Student: The target is a putative fimbrial-like adhesin protein from Xenorhabdus, possibly a single domain of it: MKLLKLFIAAVISGSMAAPAFAADGTINFNGRITKATCTVSALTDNSVNLPEVGATALAGKGTTGGETLFRIGLENCGIVGGSANVQVKFGGVKDSIDGNLLRINSESGGAKGVGIGIYEKDGSTPINMGALSKGIPVVSPATTLEFKAKYVATEATVTPGTVKASTDFTLDYE

The starting design is a 76-residue minibinder: SEEEFEKKMKKLKKGLEEMSEKYGVLIDFEAVYEKIRNGGLTPEIKKYLNRLDDENLSEKERDEVIPEMMNVLYSQ

This is the structural model for those sequences.
């Protein structure tokens, strides 16, 4: 009697439910569609030659020199919704003393106590390494962005020598 | 008239030069001039040029209108 009742109950229970439709997990997709896009032009400066500057002209931490214009060319720009801005973020190895500056390459006969500062076209508003520039209007079909580079003393006395550095850049469209 | 057109083109050139100083953007005025002269002077572009000729237009408004006009000019 007890075993028979148990088998009947098990058979009845075993026929009860359809599988639940609850999800086994969640995957979140995140992205963005921009108002503007451009292609980087071959007219972009891949080589920026700063002038020679004497070490005594860079005496004192924070002293600058060798201000040099450089350009990023944008072409084939598409814009929706009237106007849109672009910002530029410069990347690379940060100076060990001033992380807002681009570090110059370590090399035999290389300068010491100096980094490269990147600035807006005004030559006075810094664009810190890893930070966004100010918003710049994108115009069809082509736009040339202009910036300035400078030597920046990171120590009271700069050791003379060669200066070489590399930055990459990323465009952040509105 | 030809005189009126050239006056508006001088004003556009000045506006582009002022934006170049302010934003660090270089725009090829000669290319824009040729685009407008060679079939780009539509009624819509004329409206933009007239708006840019308004003495009451603020610098901020001009800096918004010029990119809008450029977008229309190169998409039409």
């Amino acid at each position: 009697m007890k075993l028979l009742k148990l088998f009947i109950a098990a058979v009845i229970s075993g026929s009860m439910a359809a599988p639940a439709f609850a999800a086994d997990g969640t995957i979140n997709f995140n992205g963005r569609i921009t108002k503007a896009t451009c292609t980087v032009s071959a007219l972009t400066d891949n080589s920026v030659n700063l002038p020679e500057v004497g070490a005594t002209a860079l005496a004192g931490k924070g002293t600058t020199g060798g201000e040099t214009l450089f350009r990023i060319g944008l072409e084939n720009c598409g814009i929706v919704g009237g106007s849109a801005n672009v910002q530029v973020k410069f990347g690379g190895v940060k100076d060990s003393i001033d992380g807002n500056l681009l570090r110059i390459n370590s090399e035999s006969g290389g300068a010491k106590g100096v980094g490269i500062g990147i600035y807006e076209k005004d030559g006075s508003t810094p664009i810190n390494m890893g930070a966004l520039s100010k918003g710049i209007p994108v115009v069809s079909p082509a736009t040339t962005l202009e910036f300035k580079a400078k030597y920046v003393a990171t120590e009271a006395t700069v050791t003379p020598g060669t200066v070489k550095a590399s930055t990459d850049f990323t465009l952040d469209y509105e | 008239s030809e005189e009126e057109f050239e006056k508006k083109m001088k004003k556009l050139k000045k506006g582009l030069e002022e934006m170049s100083e302010k934003y660090g953007v270089l725009i090829d005025f000669e290319a824009v001039y040729e685009k407008i002269r060679n079939g780009g002077l539509t009624p819509e572009i004329k409206k933009y040029l007239n708006r840019l000729d308004d003495e009451n237009l603020s610098e901020k408004e001009r800096d918004e209108v010029i990119p809008e006009m450029m977008n229309v000019l190169y998409s039409q």

How does it sit on the target?

Tutor: The structures and the changes in binding we discuss all come from computation, with nothing measured. The binder uses its first and fourth helices and a loop. In helix 1, M19 and Y23 rest on the target's P137, S20 hydrogen-bonds to the target's K121, and K22 makes a backbone hydrogen bond to the target's K134.

In the loop, G24 and L26 pair backbone to backbone with E146 and T144 of a target strand, while I27 lies against the target's V139. In helix 4, E68 meets the target's G82, M70 its V139, N71 its I79 and S140, and Y74 its S140 and P141, all in target loops.

Student: How does E21R/Y74L affect the thermodynamic favourability of binding?

Tutor: It is predicted to fall sharply. The binder's E21 only grazes the target's K121, while its Y74 lies against the target's S140 and P141. The candidate has no reliable pose, so its new contacts are unknown. Arginine may repel the lysine, and leucine offers less surface than a tyrosine ring, but the pair doesn't separate these effects.

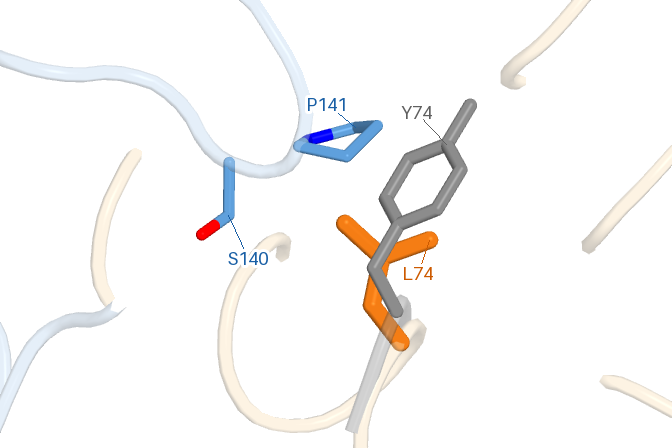
Y74L beside the target's S140 and P141, with the old side chain gray, the new one orange and target residues blue. Here and below, any dashes link polar atoms that lie close in one sampled model; only those that persist from model to model count as bonds in the text.

Student: Would the binder bind better or worse after S20W/M70W?

Tutor: Much worse, the prediction says. A small hydroxyl-bearing residue by the target's K121 and a flexible chain on the target's V139 both become large, rigid rings, and no convincing placement emerges. Crowding at either site could be responsible.

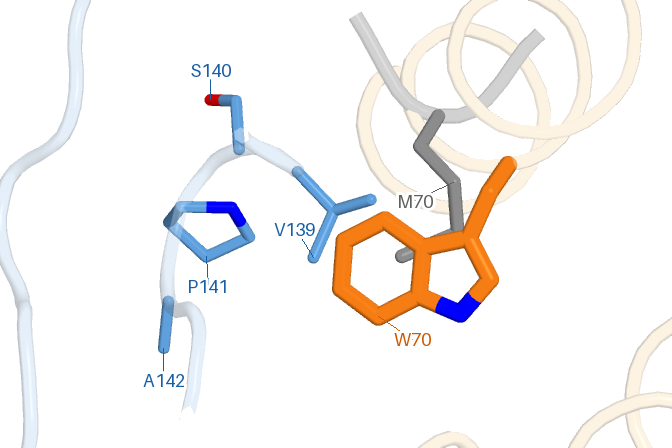
M70W with the target's V139, S140, P141 and A142.

Student: Is it correct to say that the M70L candidate outperforms the best design so far?

Tutor: No, its predicted binding is on par. Leucine sits against the target's V139 just as methionine does, which suggests that either medium-sized hydrophobic side chain serves here. With no gain, the binder keeps M70.

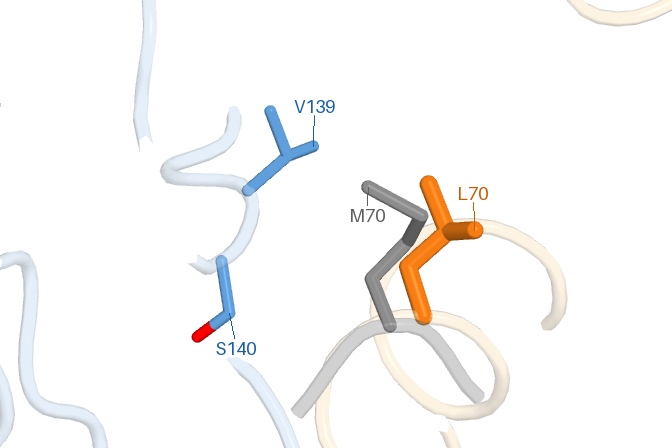
M70L near the target's V139 and S140.

Student: What does S20T/E21K do to the favourability of binding?

Tutor: It goes down in the prediction, and the pose becomes uncertain. Threonine keeps the hydroxyl that the binder's S20 offers the target's K121, but adds a branch that helices tolerate less well. Lysine at binder position 21 puts like charge near K121, as arginine did. Either substitution could hurt.

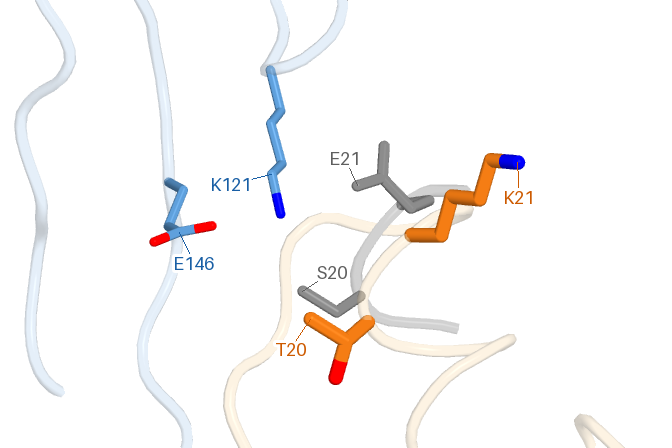
S20T/E21K with the target's K121 and E146.

Student: Is binding better or worse with Y74M?

Tutor: Worse, apparently, going by the modelling. The binder's tyrosine covers the target's S140 and P141, whereas methionine yields no dependable pose. Aromatic rings stack well against proline, so the flat face is probably what is missed. That would fit the earlier candidate with leucine here too.

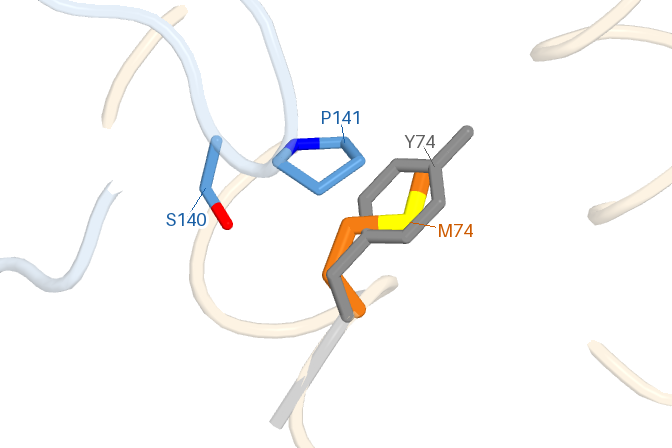
Y74M next to the target's S140 and P141.

Student: Does the Y23M candidate outperform the best design so far?

Tutor: No, it is expected to underperform badly. The binder's Y23 rests on another target proline, P137, and with methionine the binder cannot be placed with confidence. I infer that hydrophobicity alone is insufficient here, and that the ring's shape matters.

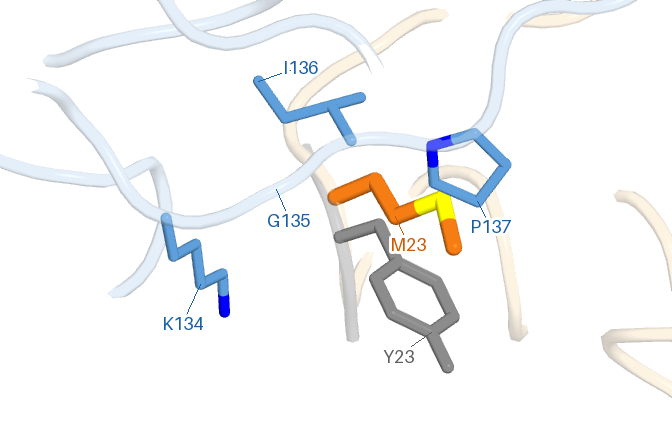
Y23M, laid onto the earlier design's pose, with the target's K134, G135, I136 and P137.

Student: How does the favourability of binding respond to M70R?

Tutor: The computed favourability drops steeply. The binder's methionine contact with the target's V139 gives way to an unresolved pose. That valine offers nothing to offset arginine's charge. Since leucine is tolerated, this position seems to need a nonpolar side chain.

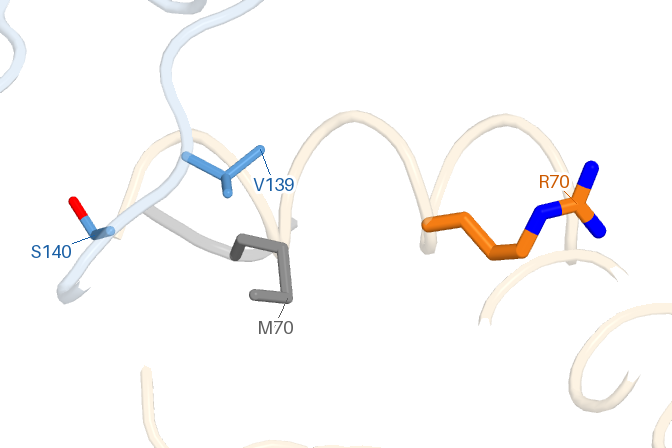
M70R, laid onto the earlier design's pose, by the target's V139 and S140.

Student: After L26I/P67N, would the binder hold the target more tightly or less?

Tutor: Far less tightly, as modelled, with no trustworthy pose. The binder's L26 pairs with the backbone of the target's T144 and lies against T144 and E146. Its P67, in helix 4, just brushes the target's S83, P137, V138 and V139. Isoleucine changes the shape at the strand, while asparagine puts a polar group by a mostly nonpolar patch and frees the backbone. Neither can be blamed alone.

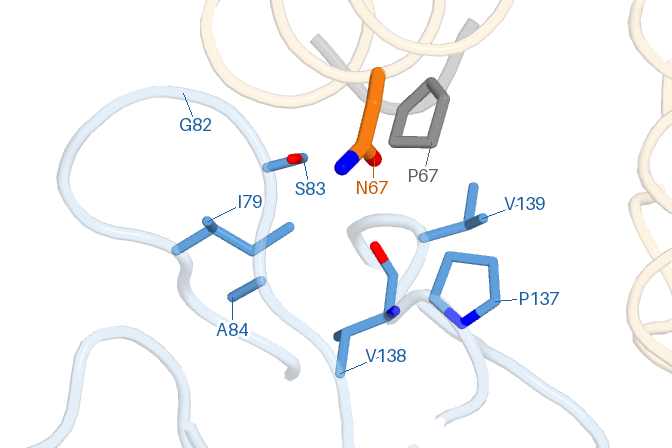
P67N with the target's I79, G82, S83, A84, P137, V138 and V139.

Student: Is it fair to say that E68F beats the best design so far?

Tutor: No, it falls far behind in predicted binding. The binder's E68 lies against the target's G82, and phenylalanine leaves the pose in doubt. Glycine has no side chain, so the target's backbone can approach closely, perhaps leaving no room for a rigid ring.

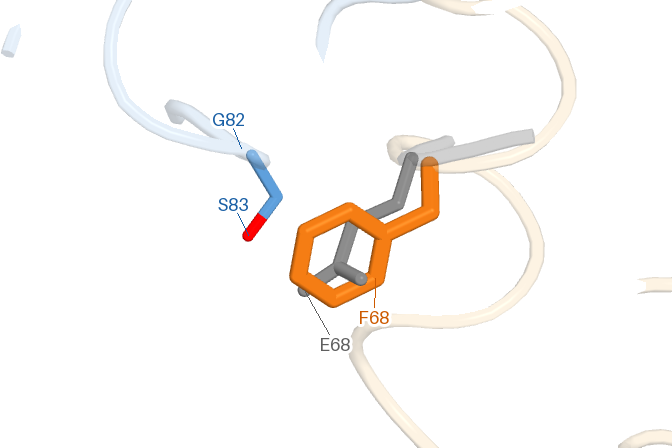
E68F, laid onto the earlier design's pose, beside the target's G82 and S83.

Student: What happens to the favourability of binding with S20W alone?

Tutor: It is predicted to plunge. The binder's serine hydrogen-bonds to the target's K121, while tryptophan gives no credible pose, plausibly because of its bulk. This substitution could account for the S20W/M70W result by itself, so the effect of M70W remains open.

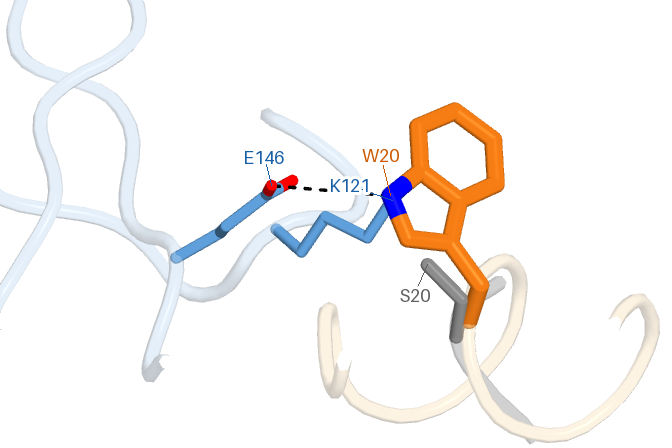
S20W near the target's K121 and E146.

Student: Would the binder do better or worse with N71K?

Tutor: Worse, by the prediction. The binder's N71 lies against the target's I79, hydrogen-bonding to that residue's backbone and to the target's S140. With lysine, the placement is unclear. A short amide can both donate and accept hydrogen bonds, whereas lysine is longer and only donates, so it probably cannot bridge these loops in the same way.

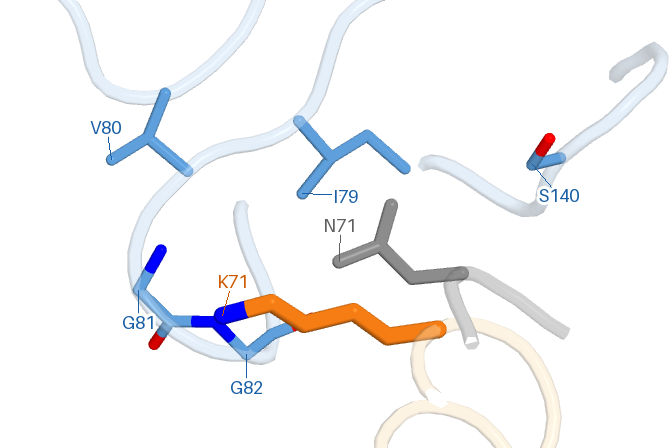
N71K with the target's I79, V80, G81, G82 and S140.

Student: Does L26K/Y74L outperform the best design so far?

Tutor: No, it is computed to underperform by a wide margin, and no pose is reliable. The binder gives up both its leucine against the target's T144 and E146 and its ring on the target's S140 and P141. Lysine might seem a good partner for E146, but with Y74L present we can't judge it separately. We are still on the starting design.

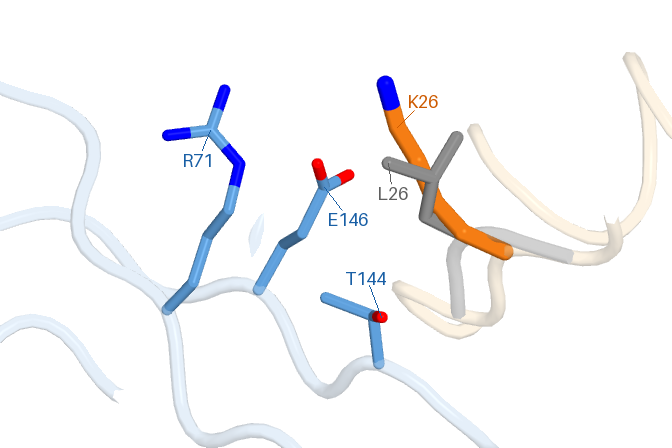
L26K with the target's R71, T144 and E146.

Student: How is the favourability of binding affected by K22W?

Tutor: It goes up in the prediction, making this the best design so far. The binder's W22 keeps the backbone hydrogen bond to the target's K134. Meanwhile, the binder loses M19's contact with the target's P137 and S20's hydrogen bond to the target's K121, so that bond appears dispensable. These contacts don't explain the gain, though removing a positive charge near K134 might help.

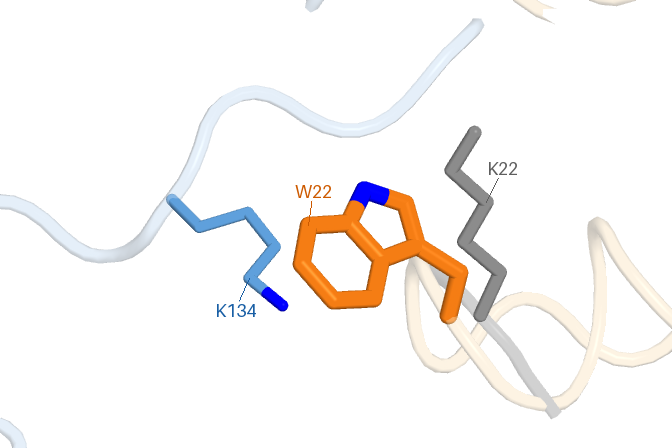
K22W beside the target's K134.

Student: With W22 in place, would the binder bind better or worse after L16M?

Tutor: Better, according to the modelling, so M16 is carried forward too. Neither leucine nor methionine at this helix 1 position touches the target consistently, yet the binder's M19 regains its contact with the target's P137. The effect may be indirect, through how the helix settles against the rest of the binder.

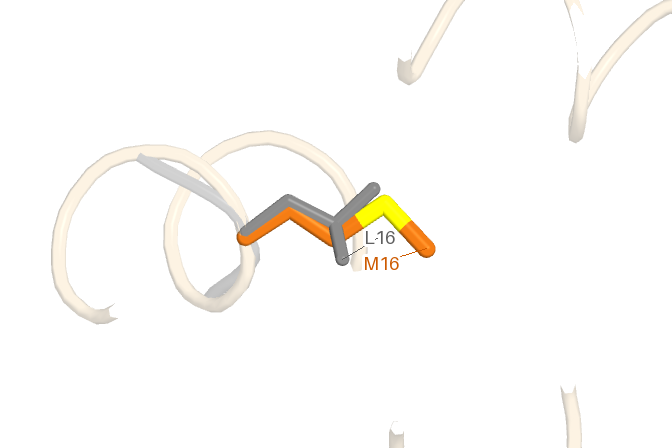
L16M, with no target residue close enough to be drawn.

Student: Is it correct to say that L26V/E68A outperforms the best design so far?

Tutor: Yes, it is predicted to, and both substitutions stay. The binder's V26 keeps the backbone pairing with the target's T144 and lies against both T144 and E146, where leucine in the preceding design rests only on T144. The binder's A68 still meets the target's G82. Valine suits extended backbones, and alanine suits helices and tight spaces, but neither earns the credit alone. Isoleucine suits extended backbones too, so its earlier result may reflect its extra size or the accompanying P67N.

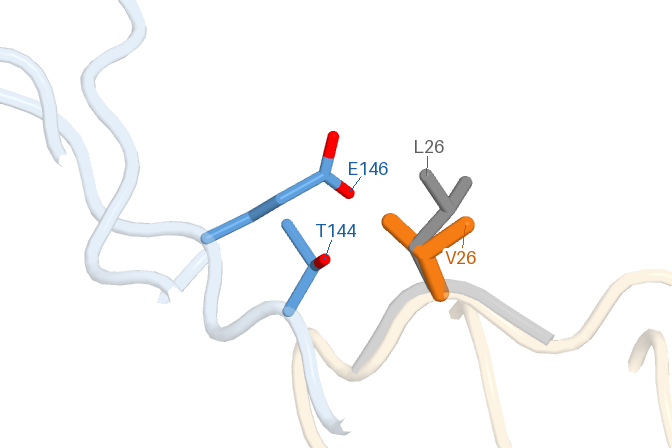
L26V against the target's T144 and E146.

Student: Which design is best overall?

Tutor: The one carrying L16M/K22W/L26V/E68A, which has a confidently modelled interface and far better predicted binding than the start: SEEEFEKKMKKLKKGMEEMSEWYGVVIDFEAVYEKIRNGGLTPEIKKYLNRLDDENLSEKERDEVIPAMMNVLYSQ

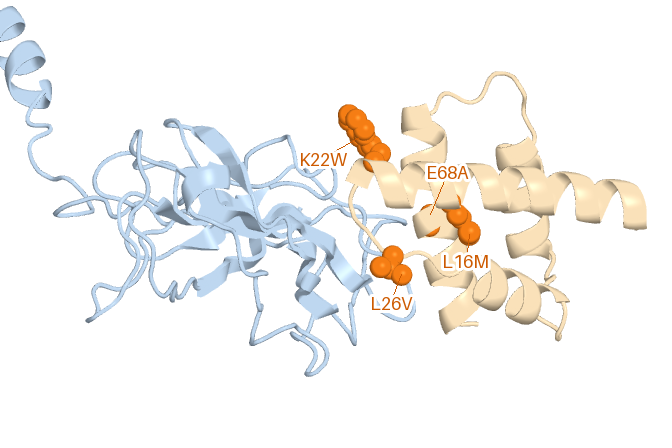
The final complex, with the target pale blue, the binder pale orange and side chains that differ from the start as orange spheres.

Student: So what does this target want from a binder?

Tutor: The predictions favor backbone pairing with the target's T144 and E146, supplied by the binder's V26 and G24, beside a nonpolar surface covering the target's I136, P137 and V139. The binder's M19, Y23, V25, I27, P67 and M70 form that surface, with leucine also acceptable at 70. They favor aromatic rings at binder positions 23 and 74, against the target's prolines, and the short amide of N71 by the target's S140.

Around the edge, they favor tryptophan at binder position 22 and methionine behind the interface at 16. The final design also has a small alanine at 68, and its E21 forms a salt bridge with the target's K121.

They disfavor bulky rings at binder positions 20 and 68, positive charge at 70 and 71, and methionine in place of either interface tyrosine. Positive charge at 21 or 26 also looks risky, though that evidence comes only from paired substitutions.